# Side-chain swaps in a minibinder against a ribonucleotide reductase activating protein

A loop histidine marks the site on this target, the bacterial anaerobic ribonucleoside-triphosphate reductase-activating protein. The starting binder, 74 residues long, laid two helices across that loop and its neighbors. None of these binders was made or assayed, and every structure and outcome is a computed prediction.

Target: MRINSIKYNNSHVDGPGIRTVLFMQGCNIHCKGCQNKSTWDINKGKEVSIDDLVNELKQKVFNKKITISGGEPLVQKDELVKLIDRLAEEGFDIALYTGHTRDEVPPEIITKLKYLKTGNFIQELKTTIKPFVGSENQIFKEVSKDETTK

Starting binder: QPRLTLAEYRRTVRRRHRRISRKVRRFNRLVERAGPGSIPFLQRELAAIDAEAERANRFQPEYAAAFERYRRNQ

Co-folded model of the target and the binder:
């Protein structure tokens, strides 16, 4: 899979707790005002095997809390599913950030997520008030508490 | 207890945010200096900061109420 960067044990704004953030490479949305433009070109970043990535995360993520973000993680949908399966097997607390809607997220990974953020960044709706989102249209939820999944 | 304005809630959240950020930076400097036997210590240090961040995030009901007042007045 292609990744941009990993920010280890660092963020308290990309989901609950202190989280490691994986920035996946590739984006097909290209939101106006995007803060992560280096993630857009799928031909940039670095190629890593999922086995090597999982082994590195197991060693360096001291609290097993990870947020998968990027560009757009669903650009590499099949690799994302494999990664989330492996991280769930290892007992990771997994948050997924996507510019797409919940309907576009593979159903097989939803049950493995603790948190899901959906919706593209819209600069005209920019907010500093709502936690864990950049614009008011975006939705951040704990998956087990999301009543829309009944 | 008196209700805070949205701006007052924002200031409180911002202060907590800065405090947590300083602790995270200090933690990562400890990681850079860590020897092989330091993993259990680093795990405990991160767990303390993580618990503080989780408590700050659970301030959400009051902040959500302030946010809803803000929305209704727009």
């Amino acid at each position: 899979m292609r990744i941009n960067s990993i920010k280890y044990n660092n963020s308290h704004v990309d989901g609950p707790g202190i989280r490691t953030v994986l920035f996946m490479q590739g984006c097909n949305i290209h939101c106006k005002g995007c803060q992560n433009k280096s993630t857009w070109d799928i031909n940039k970043g670095k190629e890593v095997s999922i086995d090597d990535l999982v082994n590195e995360l197991k060693q360096k993520v001291f609290n097993k809390k990870i947020t998968i973000s990027g560009g757009e993680p669903l650009v590499q949908k099949d690799e994302l599913v494999k990664l989330i399966d492996r991280l769930a097997e290892e007992g990771f607390d997994i948050a997924l950030y996507t510019g797409h809607t919940r309907d576009e997220v593979p159903p097989e990974i939803i049950t493995k997520l603790k948190y899901l953020k959906t919706g593209n960044f819209i600069q005209e709706l920019k907010t500093t008030i709502k936690p864990f989102v950049g614009s008011e249209n975006q939705i951040f939820k704990e998956v087990s508490k999301d009543e829309t999944t009944k | 207890q008196p209700r805070l304005t949205l701006a007052e809630y924002r200031r409180t959240v911002r202060r907590r945010h800065r405090r947590i950020s300083r602790k995270v930076r200090r933690f990562n400097r400890l990681v850079e200096r860590a020897g092989p036997g330091s993993i259990p210590f680093l795990q405990r240090e991160l767990a303390a900061i993580d618990a503080e961040a989780e408590r700050a995030n659970r301030f959400q009901p009051e902040y959500a109420a302030a946010f809803e007042r803000y929305r209704r007045n727009q």

Each variant was built on the best design so far, called the working design, and compared with it.

1. V24I with N28Q made predicted binding no different. Binder Ile24 kept valine's contacts with target Asn10 and Ile18 and also reached His12. The longer Gln28 hydrogen-bonded to the target backbone at Tyr8 as well as Asn9. The extra contacts brought no advantage, and neither swap was kept.

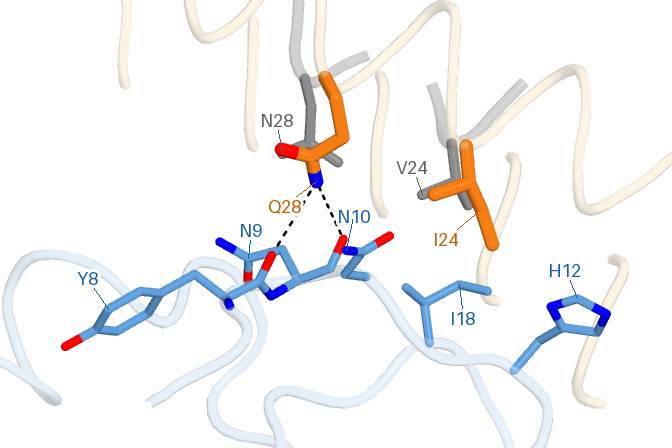
V24I and N28Q beside target Tyr8, Asn9, Asn10, His12 and Ile18, with old side chains gray, new ones orange and target residues blue. These views use one predicted model apiece and draw its polar contacts as dashes; the text goes by what most predictions agree on, which may be fewer bonds.

2. The computed outcome for A53R with N57S was a loss. Binder Ala53 had rested against target Gly17 and Ile18; arginine added Phe132 and a hydrogen bond to the His12 backbone. Ser57 only grazed Phe132, which asparagine had lain against. Crowding at 53 or lost packing at 57 could have been responsible.

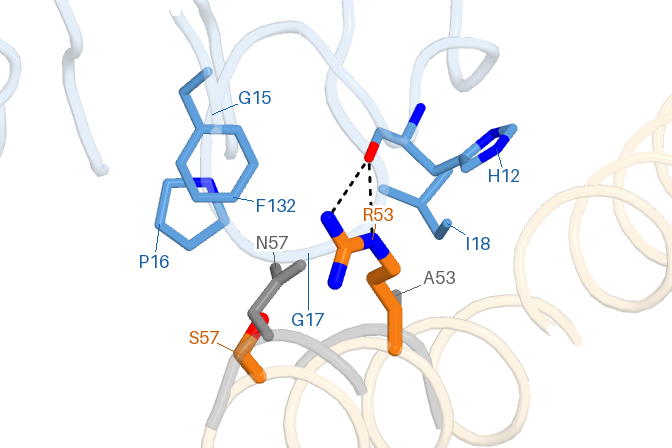
A53R and N57S with target His12, Gly17, Ile18 and Phe132.

3. With D50L and E54R in place, the binder fell far below the working design in the model and could not be placed reliably. Both original acids had formed salt bridges with target Lys65, and Asp50 had hydrogen-bonded to Asn63 and the Ile18 backbone. Leucine cannot make those side-chain bonds, and arginine may have repelled the lysine.

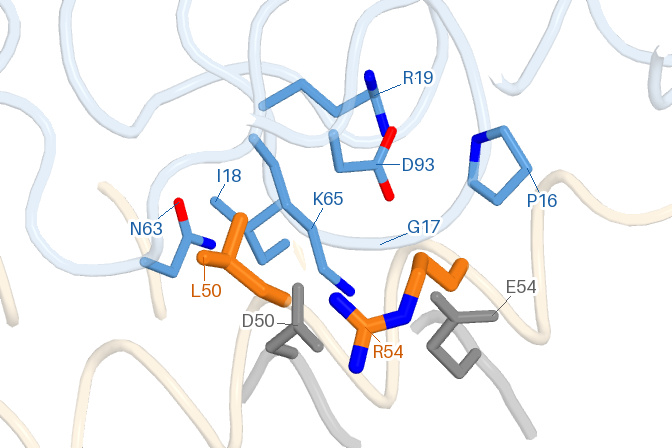
D50L and E54R, laid onto the earlier design's pose, near target Ile18, Asn63 and Lys65.

4. I49Y with E54G made predicted binding much weaker, leaving the binder's position uncertain. Its Ile49 had touched target Ile18, while Glu54 had covered Pro16 and Gly17 and paired with Lys65. Tyrosine may have been too bulky, and glycine both removes a side chain and tends to destabilize helices.

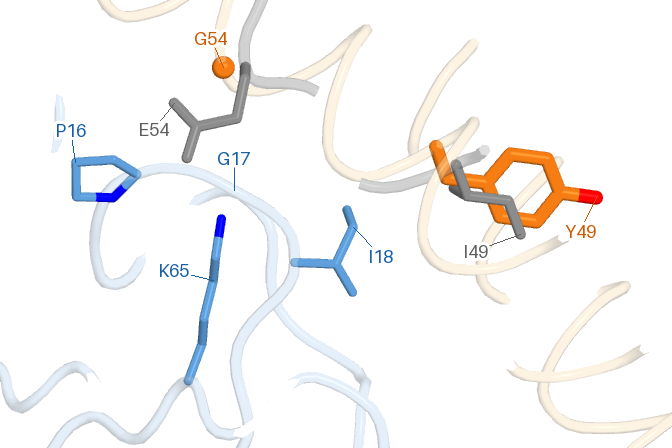
I49Y and E54G with target Pro16, Gly17, Ile18 and Lys65.

5. The modelled outcome for V31R with A53P was a large loss. Binder position 31 still touched target Phe62, and position 53 still touched Gly17 and Ile18, so the contacts did not explain it. Proline interrupts helical hydrogen bonding and may have strained the second helix.

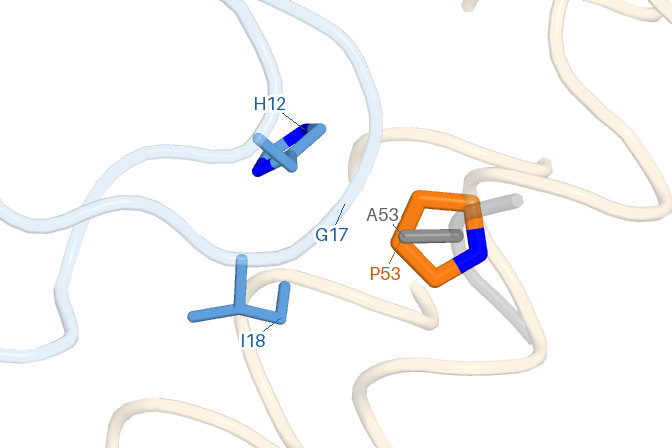
A53P with target His12, Gly17 and Ile18.

6. Carrying N28L and F67L, the binder roughly matched the working design in predicted binding. Its Leu28 gave up the hydrogen bond to target Asn9, and Leu67 lost phenylalanine's contact with Ile129. Neither interaction appeared essential.

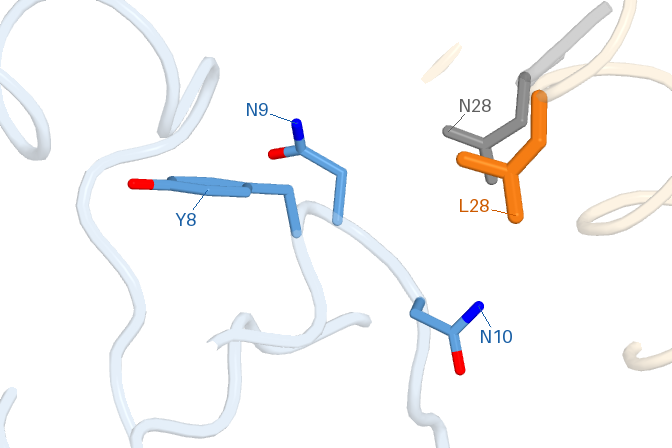
N28L beside target Tyr8, Asn9 and Asn10.

7. V24I with P61K made predicted binding stronger. Binder Ile24 again reached target His12, while Lys61 brushed Pro131, where proline had made no lasting contact. Elsewhere, binder Tyr9 hydrogen-bonded to the target's Ile129 backbone, Arg10 bonded to Thr128, and Ala64 met Lys130. Removing a helical proline may have seated this end better, although neither swap was tried alone. Both entered the working design.

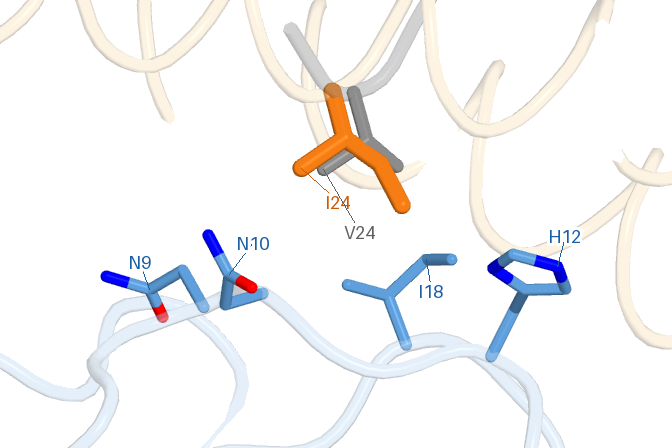
V24I with target Asn10, His12 and Ile18.

8. The computed outcome for N28G with L42V was a wash. Binder Gly28 lost the bond to target Asn9, again suggesting that it was dispensable. The smaller Val42 preserved leucine's hydrophobic contact with target Phe62.

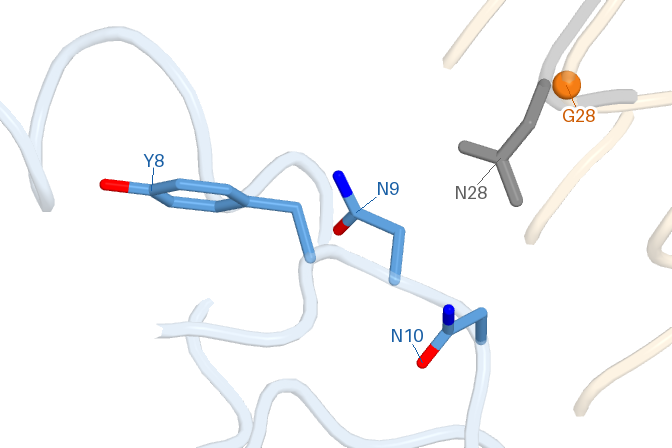
N28G beside target Tyr8, Asn9 and Asn10.

9. With F27N and Q60E in place, the binder was predicted to underperform the working design. Its Phe27 had lain against target Asn9 and Phe62, whereas asparagine held neither. Glu60 still touched target Pro131. Lost aromatic packing was a plausible cause, but the new charge could also have mattered.

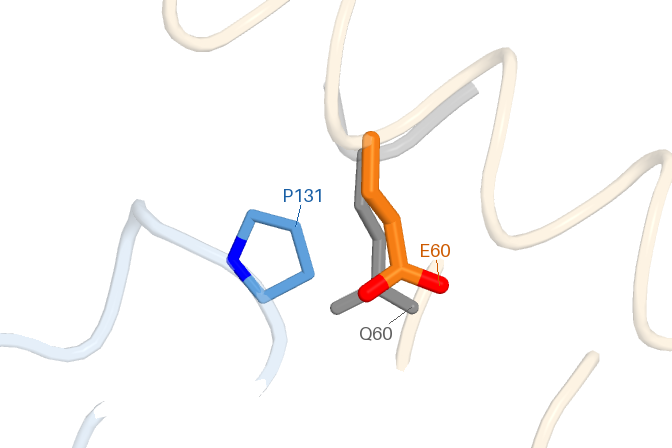
Q60E beside target Pro131.

10. N28Q with N57Y strengthened predicted binding. Binder Gln28 again bonded to the backbone of target Tyr8 and Asn9. Asn57 had touched target Phe132 and bonded to the Gly17 backbone; tyrosine gave up that bond but nestled among Pro16, Pro131, Phe132 and Phe140 and hydrogen-bonded to Glu142. A ring tipped with a hydroxyl suits such a hydrophobic patch with an acid at its edge. Since N28Q had been part of a tie in variant 1, tyrosine was the likelier contributor. Both swaps were carried forward.

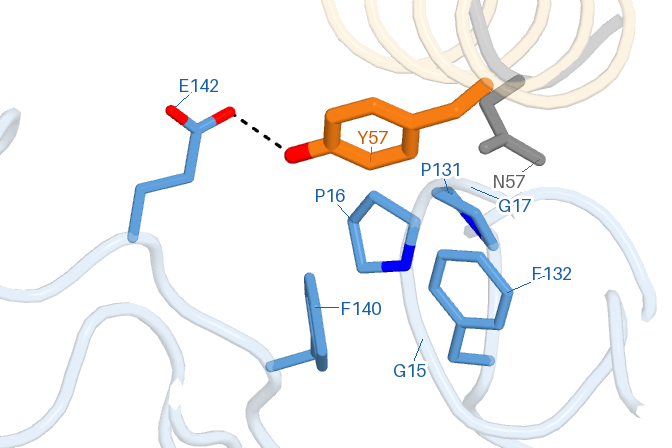
N57Y with target Pro16, Pro131, Phe132, Phe140 and Glu142.

11. The predicted outcome for L46W with Q60M was a large loss. Binder Trp46 met the same target residues as leucine (Asn9, Ile18, Phe62 and Asn63), and Met60 stayed against Pro131. However, binder Leu42 lost its contact with Phe62, and Gln43 and Gln28 lost bonds to the target backbone. The bulky indole may have pushed the surfaces apart.

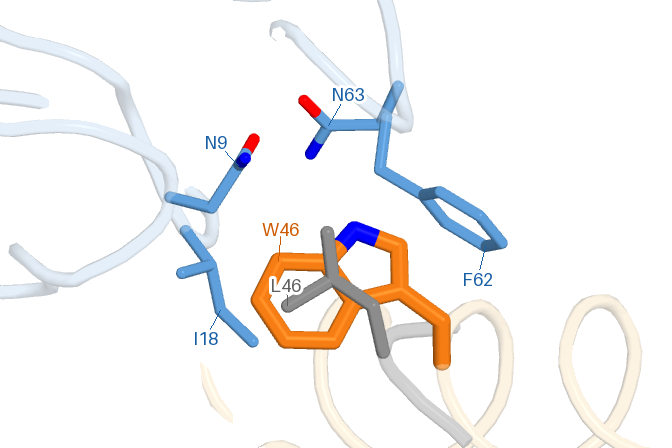
L46W among target Asn9, Ile18, Phe62 and Asn63.

12. With A53R and Y63V in place, the binder was computed to fall far short of the working design. Its Arg53 spread onto target His12 and Pro16, and Val63 sat against Ile129, which tyrosine had only skimmed. Binder Leu6 and Tyr9 lost their hold on Ile129. Arginine may again have crowded a space suited to alanine.

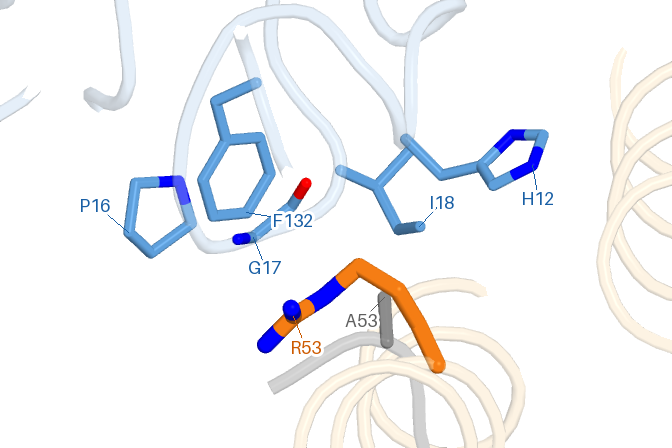
A53R with target His12, Pro16, Gly17 and Ile18.

13. I39A with Q60L made predicted binding weaker. Binder Ala39 lost a faint contact with target Phe62, while Leu60 remained against Pro131. Binder His17 and Gln43 lost hydrogen bonds to target His12 and Phe62, respectively. The modest local changes offered no clear explanation.

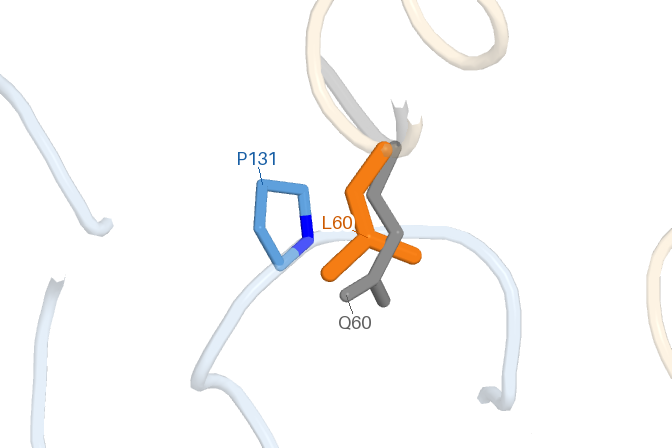
Q60L beside target Pro131.

14. The modelled outcome for E54M with K61E was about even. Binder Met54 still covered target Pro16 and Gly17 but could not pair with Lys65. Glu61 gave up a salt bridge that lysine had by then formed with target Glu142. Neither charge pair seemed necessary.

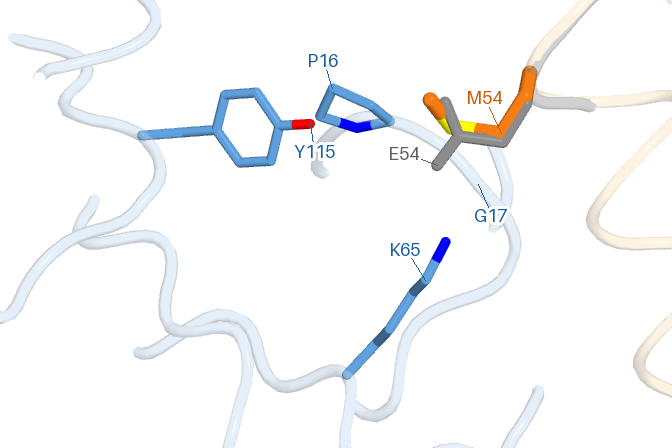
E54M with target Pro16, Gly17 and Lys65.

15. With R10E and Q43K in place, the binder was predicted to match the working design. Its Glu10 hydrogen-bonded to target Thr128 as arginine had, since a hydroxyl can partner either. Lys43 lost the bond to the target's Phe62 backbone but still lay against that residue.

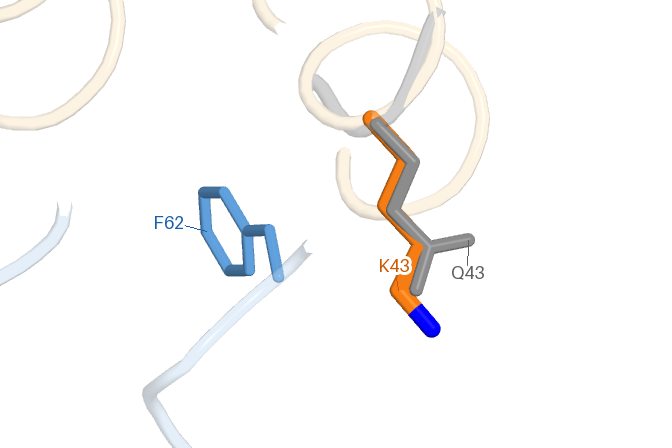
Q43K beside target Phe62.

16. I24E with D50S left predicted binding about the same. Binder Glu24 lost contact with target Asn10 but hydrogen-bonded to His12, while binder His17 lost its own bonds there. Ser50 surrendered the Lys65 salt bridge yet kept the bond to the target's Ile18 backbone. Unlike leucine, this small polar residue could apparently stand in for aspartate.

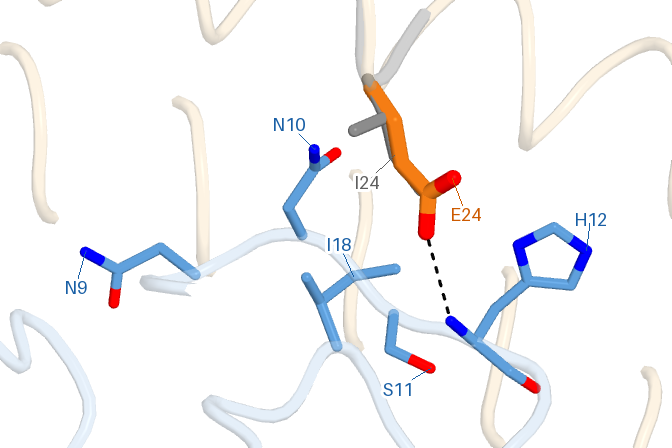
I24E with target Asn10, His12 and Ile18.

17. The computed outcome for E54M with A56S was a wash. Binder Met54 again kept its contacts with target Pro16 and Gly17 without the salt bridge, and position 56 made no sustained contact either way. Covering the loop seemed to matter more at 54 than carrying a negative charge.

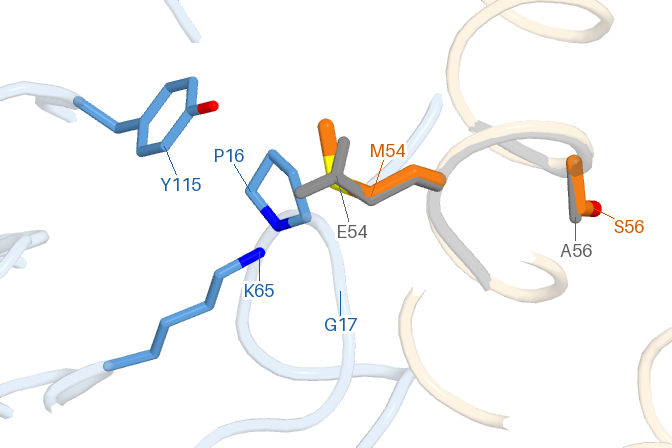
E54M and A56S, shown with target Pro16, Gly17 and Lys65.

The best design overall was variant 10, which carried V24I, N28Q, N57Y and P61K. It was predicted to bind far better than the start, with a confidently modelled interface.

Final binder: QPRLTLAEYRRTVRRRHRRISRKIRRFQRLVERAGPGSIPFLQRELAAIDAEAERAYRFQKEYAAAFERYRRNQ

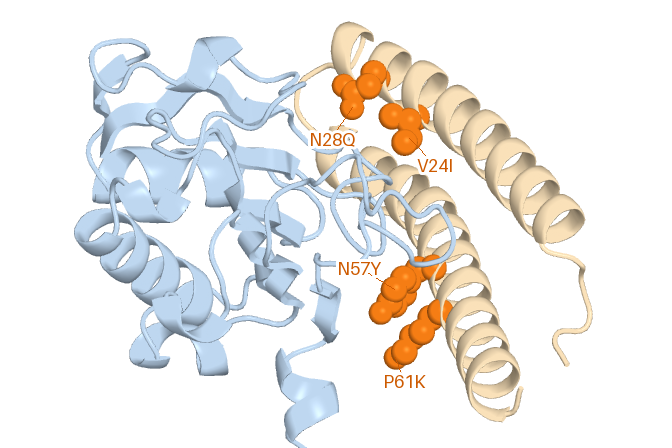
The final complex, with the target pale blue, the binder pale orange and side chains that differ from the start as orange spheres.

The predictions favored a binder with tyrosine at 57, filling the target's Pro16, Pro131, Phe132 and Phe140 patch and reaching Glu142. Around target Ile18 and Phe62, they favored the hydrophobic Phe27, Leu46 and Ile49, with a small alanine at 53. Binder position 50 suited a short polar side chain able to bond to the Ile18 backbone, and 54 a long one covering Pro16 and Gly17. Target His12 was met by binder His17, Ile20 and either isoleucine or glutamate at 24. Glutamine remained the safest choice at 60, whereas 28 was permissive and individual salt bridges appeared expendable.

The predictions argued against proline in the second helix, bulky replacements at 46, 49 or 53, glycine at 54, and leucine at 50 combined with arginine at 54. Because every swap was made as part of a pair, these preferences for single positions remain inferences.